Student: The site on GrdX protein, from Bacillota, looks awkward to me. Greasy patches sit beside lysines, an arginine and acidic residues, and a loop offers backbone groups that want hydrogen bonds. A binder has to cover the grease without stranding the charges. These are the two chains.
Target: MIITNNNKVHEKYKNDYKIYYKECSFREILLYVRDRVHEGYVLLTHPLSSSIKPNETPYKSVLISDYKKILDYKSLMIIENAIITYDKFKKDKDYTIELTDRIIEDFKIVDLSIIQNALS
Starting binder: MSESEYEVELAVEQMENLKRALLRLLDGGLMSRSRIYRLVKYIAKAFDEYIEEIVEFMEENGDELAEEFEEYLLSNLDAFEDEIYRHLR

This is the structural model for those sequences.
């Protein structure tokens, strides 16, 4: 199952994988993934992989299992530490205002490339 | 693993993941050479700032390895840039 805020990931994989897609922040993706891990889903990718700083890009895609376990402690530690790390290195600010629209679109494509590698 | 080692390893892993993604886009023709070049310049500058922030956290916490970790991170960033620039030539 793919958890993403990236419309290019959604359009690419909507017919091949179970997807949760929402136009939301990077941090909101992390919180949604955390809640799924608490329900018993397992992380298949690191939730901060592909970030420069943990919040440098607005786009995040995370791969989780389609199956549940009672609670995967490894996944729980990874997602909770990811949220702590994200908050420690707060974005600042208005990187999106300082980024050109081209760089923002380029990060969508980079995020898609990274999730494609995880799916292969 | 110490908190400092975790932060350093995460940053290096992020560099490696971004490098693989950018090379895939370049080799697959999915992004032009000029777009890759522009994006790498942005990423390298952002990583340089990120490394500075990691080192500042280490120094504030009295971590005596801050300089060694900085050298390690900067060396990895140089290798990241060098590898991608070689593919752009």
């Amino acid at each position: 199952m793919i958890i993403t805020n990236n419309n290019k990931v959604h359009e690419k994989y909507k017919n091949d994988y179970k997807i949760y897609y929402k136009e939301c922040s990077f941090r909101e993706i992390l919180l949604y993934v955390r809640d799924r891990v608490h329900e018993g889903y397992v992380l298949l990718t690191h939730p901060l992989s592909s970030s420069i700083k943990p919040n440098e890009t607005p786009y995040k895609s995370v791969l989780i299992s389609d199956y549940k376990k009672i609670l995967d402690y490894k996944s729980l530690m990874i997602i909770e530490n990811a949220i702590i790390t994200y908050d420690k290195f707060k974005k600042d600010k208005d990187y999106t205002i300082e980024l050109t629209d081209r760089i923002i679109e380029d990060f969508k494509i980079v995020d898609l490339s990274i999730i494609q590698n995880a799916l292969s | 693993m110490s908190e400092s080692e975790y932060e350093v390893e995460l940053a290096v892993e992020q560099m490696e993941n971004l490098k693989r993604a950018l090379l895939r886009l370049l080799d697959g023709g999915l992004m032009s050479r000029s777009r890759i070049y522009r994006l790498v310049k942005y990423i390298a500058k952002a990583f340089d700032e990120y490394i500075e922030e990691i080192v500042e956290f280490m120094e504030e916490n009295g971590d005596e390895l801050a300089e060694e970790f900085e050298e390690y991170l900067l060396s990895n960033l140089d290798a990241f840039e060098d590898e991608i620039y070689r593919h752009l030539r």

Tutor: Keep one caution in mind: each mutation's effect is inferred from how a structure prediction model rates the interface, so structures and outcomes alike are computed, not measured. The starting binder is our first reference.

Student: Let's begin with M31F, Y42G and Y50I. Met31, in the loop between the helices, packs on the target's Asp106 and Ile109. On helix 2, Tyr42 hydrogen-bonds to Glu56 and packs on Leu99, Ile103 and Phe107, while Tyr50 covers Ile52, Lys53 and Phe89. Should I expect this variant to leave binding to the target intact, or change it?

Tutor: Change it, for the worse, and by a large margin in the prediction. The model no longer settles on a trustworthy pose, so no new contacts can be read. Glycine has no side chain to cover the grease Tyr42 covered, which may contribute, but the three mutations can't be separated. The reference stays.

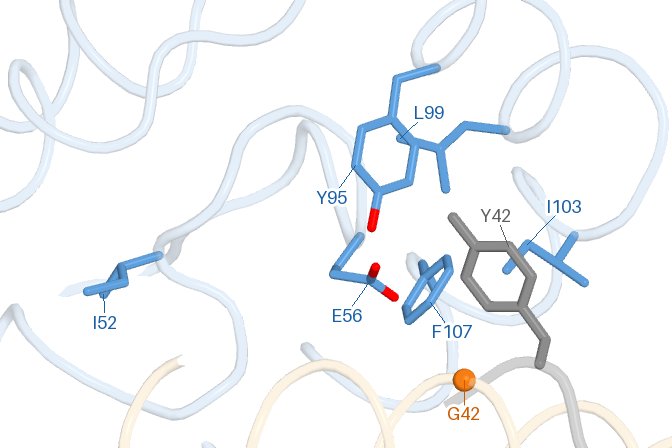
Y42G, with the target's Ile52, Glu56, Tyr95, Leu99, Ile103 and Phe107 drawn. These views use one predicted model apiece and draw its polar contacts as dashes; the text counts only contacts that most of the models share.

Student: Next, A46S and E53P, both on helix 2. Ala46 packs on the target's Ile52 and Glu56; Glu53 forms a salt bridge with Lys53 and packs on Phe89. Real talk, is this pair bad news for binding?

Tutor: Yes, predicted binding suffers. The binder sits differently, with Ser46 hydrogen-bonding to the target's Asn117 and Pro53 making no steady contact. Proline tends to disrupt helices and carries no charge for Lys53, a likely cause, though A46S came along too. The reference is unchanged.

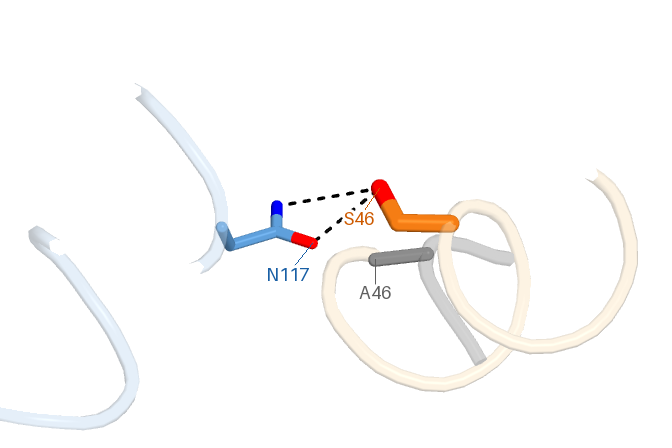
A46S, with the old binder laid onto the new pose and the target's Asn117 drawn.

Student: What about R24W with Y42H? Arg24, on helix 1, hydrogen-bonds to the target's Asn117, and Tyr42 has the contacts we listed. Can you tell me, please, whether binding gets worse or better?

Tutor: Most likely neither. Trp24 packs on Ser113 and Gln116 instead. His42 keeps the hydrogen bond to Glu56 and the packing on Ile103 and Phe107, but loses Leu99. Gains and losses may roughly cancel. Neither mutation is carried forward.

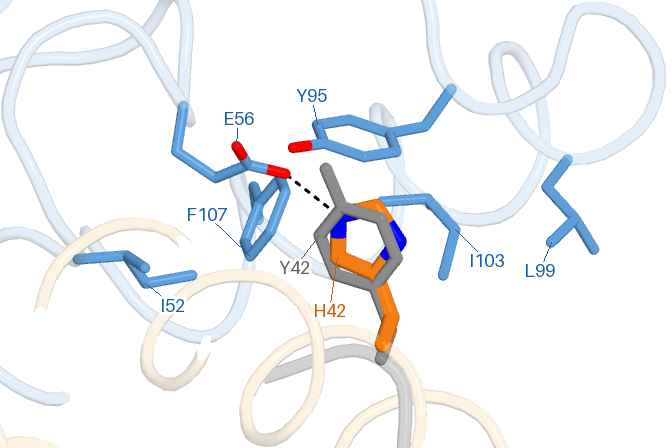
Y42H, with the target's Ile52, Glu56, Tyr95, Leu99, Ile103 and Phe107 drawn.

Student: Now L25Y, M31N and Y42W. Leu25, on helix 1, packs on the target's Ile109, Val110 and Ser113; Met31 and Tyr42 are as before. Should I expect binding to stay intact, or change?

Tutor: Change, for the worse, and the predicted drop is large. Again there is no dependable pose, so the new side chains' contacts are unknown. Asn31 is a polar replacement for a greasy residue, and that may hurt, but nothing isolates it from the two bulky aromatics. We keep the reference.

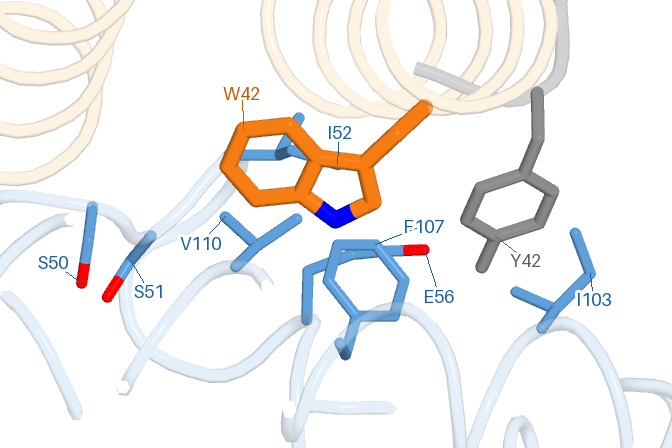
Y42W, laid onto the earlier design's pose, with the target's Ser50, Ser51, Ile52, Glu56, Ile103, Phe107 and Val110 drawn.

Student: Then N17T and Y42I. Asn17, on helix 1, only grazes the target's Ser49 and Ile114, and Tyr42 still has its hydrogen bond to Glu56 and its greasy neighbors. Real talk, is this bad news for binding?

Tutor: No, good news: predicted binding rises. Thr17 hydrogen-bonds to the backbone of Ser49 and packs on Ser50 and Ile114. Ile42 gives up Glu56 and packs on Ile97 and Ile103, where a compact greasy side chain plausibly suits greasy neighbors. The credit is shared, and both mutations enter the new reference.

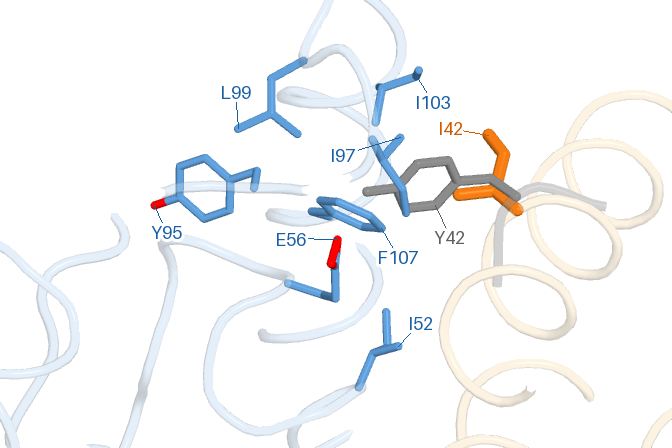
Y42I, with the target's Ile52, Glu56, Tyr95, Ile97, Leu99, Ile103 and Phe107 drawn.

Student: On that reference, E7Y, E13M and F57I. Glu7, on helix 1, hydrogen-bonds to the target's Thr85, pairs with Lys88 and packs on Phe89. Glu13, also on helix 1, rests on Ser49, and Phe57, on helix 2, packs on Lys88. Does binding get worse or better?

Tutor: Better, most likely. Tyr7 packs on Thr85 and Phe89, Met13 reaches His46 as well as Ser49, and Ile57 touches both Lys88 and Phe89. Trading a charge for an aromatic ring beside Phe89 may outweigh the lost salt bridge, though the gain belongs to the trio. All three are carried forward.

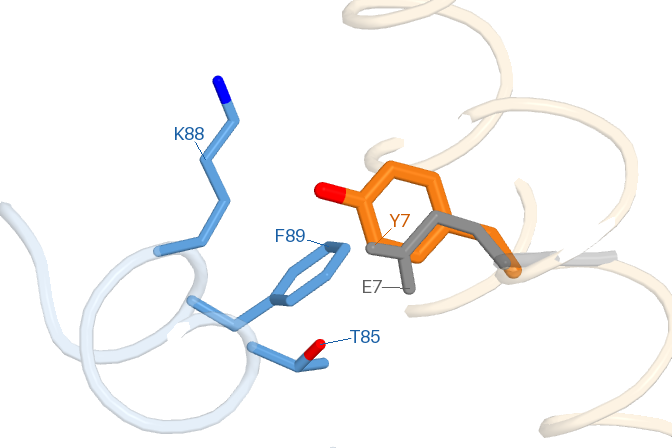
E7Y, with the target's Thr85, Lys88 and Phe89 drawn.

Student: How about A21M and I54V? Ala21, on helix 1, packs on the target's Ser113 and Ile114, and its backbone hydrogen-bonds to Ser113. Ile54, on helix 2, packs on Phe89. Will binding stay intact, or change?

Tutor: Leave it intact, says the prediction. Met21 adds contact with Asn117 but loses the backbone hydrogen bond; Val54 still packs on Phe89. The extra packing may simply offset the lost bond. The reference stands.

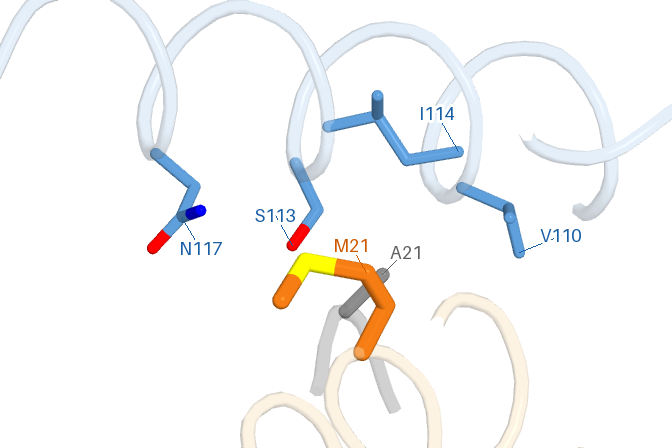
A21M, with the target's Val110, Ser113, Ile114 and Asn117 drawn.

Student: M31L and F47I, then. Met31 packs on the target's Asp106 and Ile109, and Phe47, on helix 2, on Ile52. Real talk, bad news for binding?

Tutor: No, it's neutral news in the prediction. Leu31 and Ile47 keep exactly those partners. One greasy side chain replaces another at each position, which probably explains the small effect. Neither is adopted.

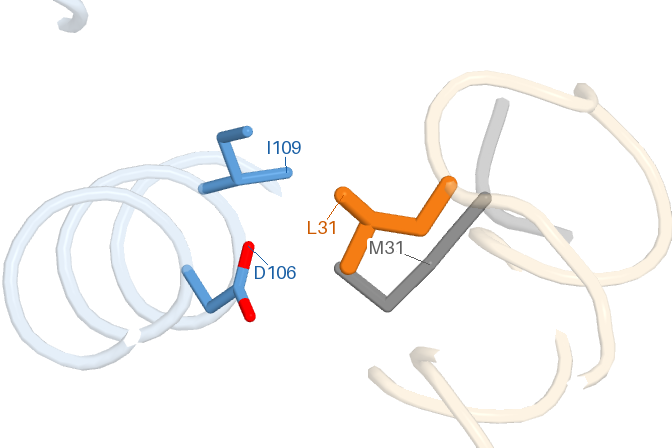
M31L, with the target's Asp106 and Ile109 drawn.

Student: R20N and R24Y, both on helix 1? Arg20 barely meets the target's Asn117, while Arg24 hydrogen-bonds to Asn117 and packs on Ser113 and Gln116. Worse or better?

Tutor: Most likely neither. Asn20 makes no steady contact, and Tyr24 keeps only Ser113. The hydrogen bond from Arg24 therefore seems dispensable, as the earlier R24W variant also hinted. The reference is kept.

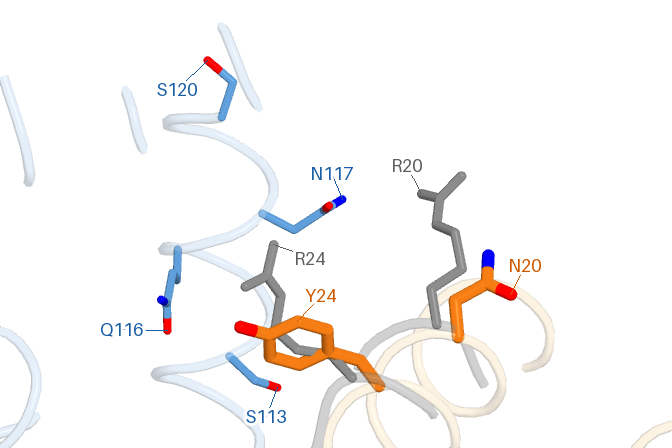
R24Y and R20N, with the target's Ser113, Gln116, Asn117 and Ser120 drawn.

Student: Let me try Y7F, I54L and I57E. Tyr7 packs on the target's Thr85 and Phe89, Ile54 on Phe89, and Ile57 on Lys88 and Phe89. Should I expect binding to stay intact, or change?

Tutor: Stay intact, by prediction. Phe7 packs on Lys88 and Phe89, Leu54 just grazes Phe89, and Glu57 forms a salt bridge with Lys88. Phe7 keeps the ring, so the hydroxyl of Tyr7 is probably not essential. The reference remains.

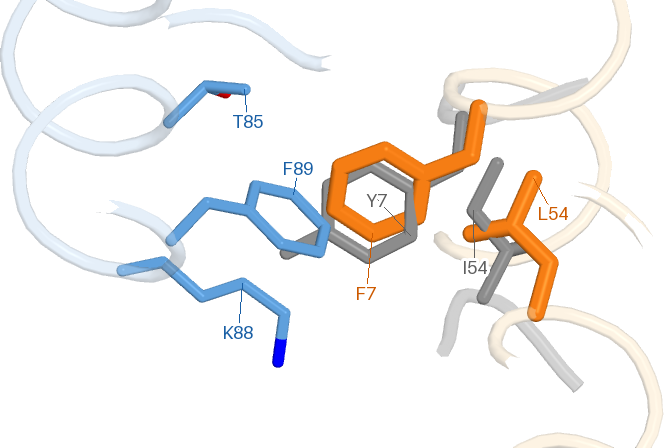
Y7F and I54L, with the target's Thr85, Lys88 and Phe89 drawn.

Student: Next come L25Q and E49V. Leu25 packs on the target's Ile109, Val110 and Ser113; Glu49, on helix 2, hydrogen-bonds to Thr96 and packs on it. Real talk, is that bad news?

Tutor: No, neutral again in the prediction. Gln25 keeps Ile109 and hydrogen-bonds to Ser113 but loses Val110, and Val49 scarcely meets Thr96. The new hydrogen bond may compensate for lost greasy contact. Nothing is carried forward.

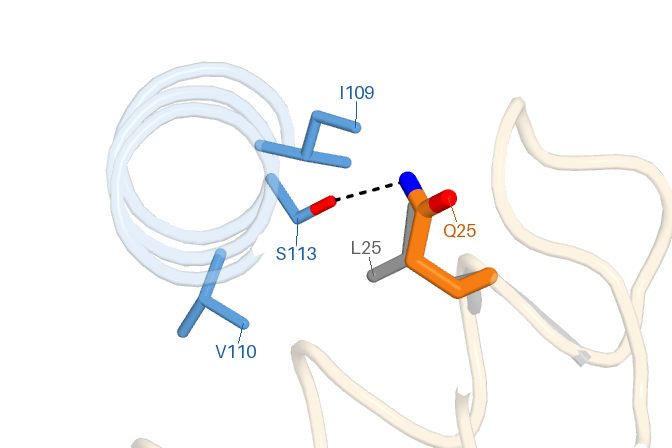
L25Q, with the target's Ile109, Val110 and Ser113 drawn.

Student: And L10F, E49N and E53Q? Leu10, on helix 1, packs on the target's Leu48. Glu49 is at Thr96, and Glu53 pairs with Lys53 and packs on Phe89. Does binding get worse or better?

Tutor: Worse, most likely, and by a lot. Phe10 spreads over His46, Leu48 and Thr85, Asn49 hydrogen-bonds to Asp92, and Gln53 packs on Phe89 and hydrogen-bonds to the backbone of Lys90. Tyr6 of the binder loses its target contacts. Losing the negative charge opposite Lys53 may matter, but the three are entangled. The reference holds.

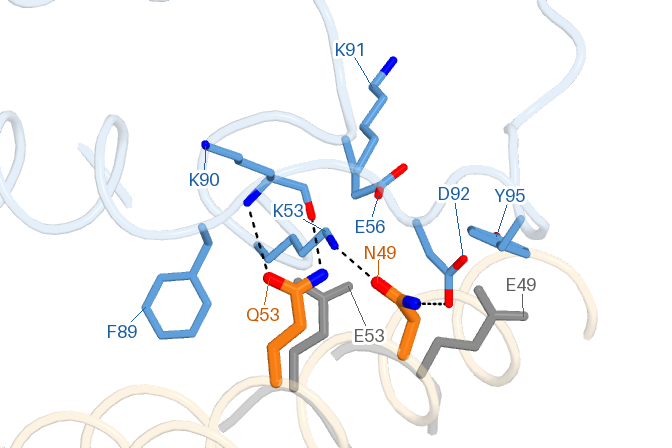
E53Q and E49N, with the target's Lys53, Glu56, Phe89, Lys90, Lys91, Asp92 and Tyr95 drawn.

Student: What of L22V and L25F, both on helix 1? Leu22 barely reaches the target's Val110, and Leu25 sits on Ile109, Val110 and Ser113. Will binding stay intact, or change?

Tutor: Change, for the worse, in the prediction. Val22 makes no steady contact, while Phe25 keeps all three of Leu25's partners. The contacts at these positions don't explain the drop; a bulkier ring may fit less well. We stay with the reference.

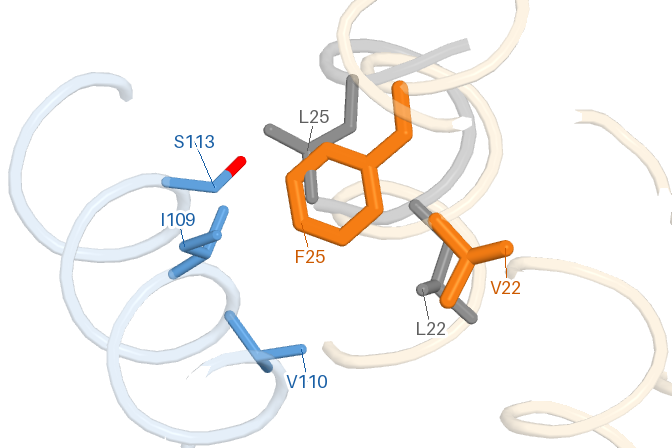
L25F and L22V, with the target's Ile109, Val110 and Ser113 drawn.

Student: Q14V, T17V and I57Q, please. On helix 1, Gln14 hydrogen-bonds to the backbone of the target's Leu48, Ser51 and Ile52, and Thr17 packs on Ser49 and Ile114. Ile57 packs on Lys88 and Phe89. Real talk, bad news for binding?

Tutor: Yes, predicted binding suffers badly. No reliable pose emerges, so new contacts can't be described. Valine's side chain cannot hydrogen-bond to the loop as Gln14 does, a plausible contributor, though not an isolated one. The reference is untouched.

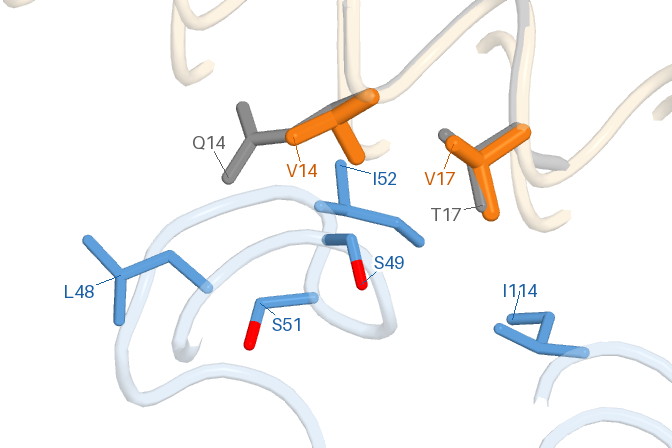
Q14V and T17V, laid onto the earlier design's pose, with the target's Leu48, Ser49, Ser51, Ile52 and Ile114 drawn.

Student: Now Y6T, T17Y and R24L, all on helix 1. Tyr6 packs on the target's Asn81 and Thr85 and hydrogen-bonds to Thr85; Thr17 and Arg24 have the contacts we've covered. Worse or better?

Tutor: Worse, most likely. Thr6 makes no steady contact, Tyr17 keeps Ser49 and Ile114, and Leu24 keeps only Asn117. The small Thr6 abandons Tyr6's contacts, which may be the main loss, since Arg24 has been replaced before without harm. The reference is retained.

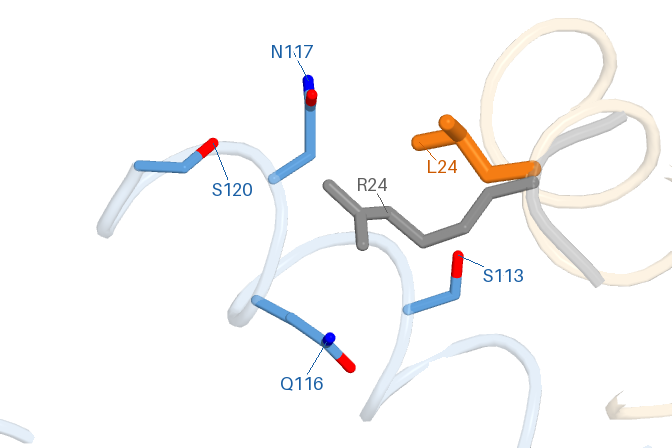
R24L, with the target's Ser113, Gln116, Asn117 and Ser120 drawn.

Student: Then L25I and I43Y. Leu25 has its usual three partners, and Ile43, on helix 2, packs on the target's Ile52 and Phe107. Should I expect binding to stay intact, or change?

Tutor: Change, for the better, the model predicts. Ile25 keeps Ile109, Val110 and Ser113, while Tyr43 drops its old partners and only brushes Val110. These contacts don't explain the gain, and the two mutations aren't separated. Both join the new reference.

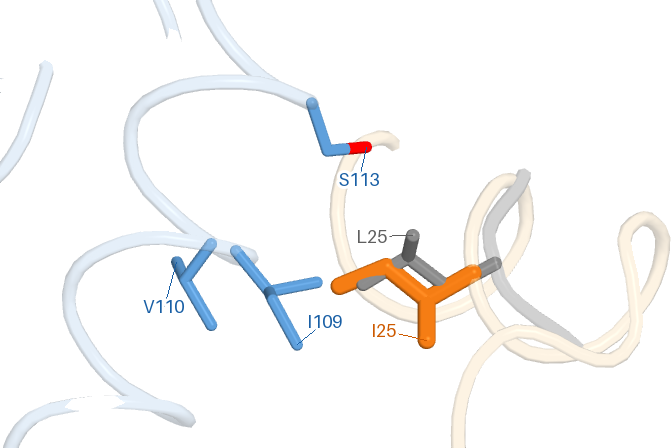
L25I, with the target's Ile109, Val110 and Ser113 drawn.

Student: On top of that, L26F, M31L and A46I? Leu26, on helix 1, has no steady target contact; Met31 packs on the target's Asp106 and Ile109, and Ala46 barely touches Lys53. Real talk, is this bad news?

Tutor: Yes, predicted binding suffers. Phe26 still makes no steady contact, Leu31 keeps only Ile109, and Ile46 gains Ile52, Glu56 and Thr96. Added contact at 46 doesn't rescue the variant, and the contacts don't show why it falls. The reference stays.

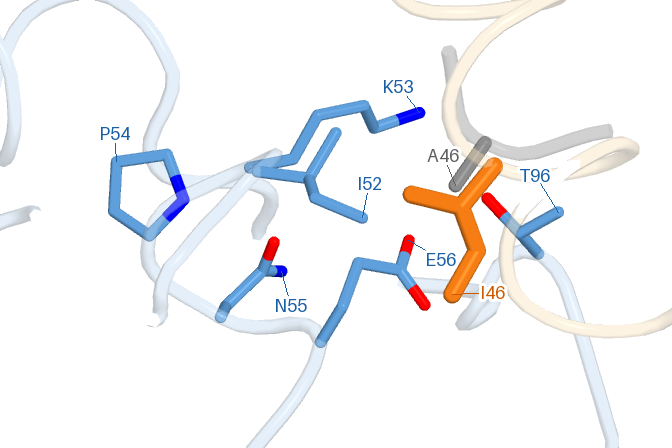
A46I, with the target's Ile52, Lys53, Pro54, Asn55, Glu56 and Thr96 drawn.

Student: So which design comes out on top?

Tutor: The variant with L25I and I43Y, built on the two earlier gains. It is predicted to be far better than the start, though whether it really binds is unknown.
Final binder: MSESEYYVELAVMQMETLKRALLRILDGGLMSRSRIYRLVKIYAKAFDEYIEEIVEIMEENGDELAEEFEEYLLSNLDAFEDEIYRHLR

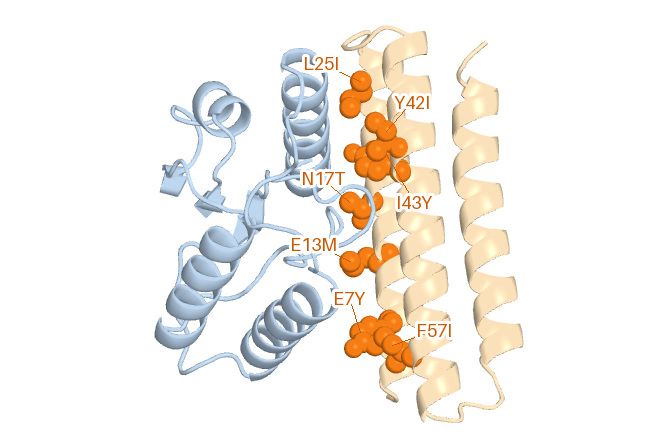
The whole final complex, target pale blue and binder pale orange, with side chains that differ from the start as orange spheres.

Student: What does this target want from a binder, then?

Tutor: The predictions favor an aromatic residue at 7, Tyr or Phe, against the target's Phe89, and Tyr at 6 beside Thr85. At 25 they favor a greasy, unringed side chain, Leu or better Ile, on Ile109 and Val110; Gln is tolerated, while both aromatic trials there fell in losing sets. At 42, Ile fits the greasy patch best so far.

Keep Gln14 for the loop backbone and Thr17 beside it, and keep Glu53 facing Lys53: every set that replaced Gln14 or Glu53 lost. Met31 can become Leu, at least in one setting. Positions 24 and 57 look forgiving, and 57 accepts either Ile or Glu near Lys88. Arg35 and Arg38 pair with Asp106 in the final model, but neither was varied, so their importance is only inferred.

Avoid proline within helix 2, valine in place of Gln14, and the assumption that more contact means stronger predicted binding. Most mutations came in groups, so treat these as leanings, not rules.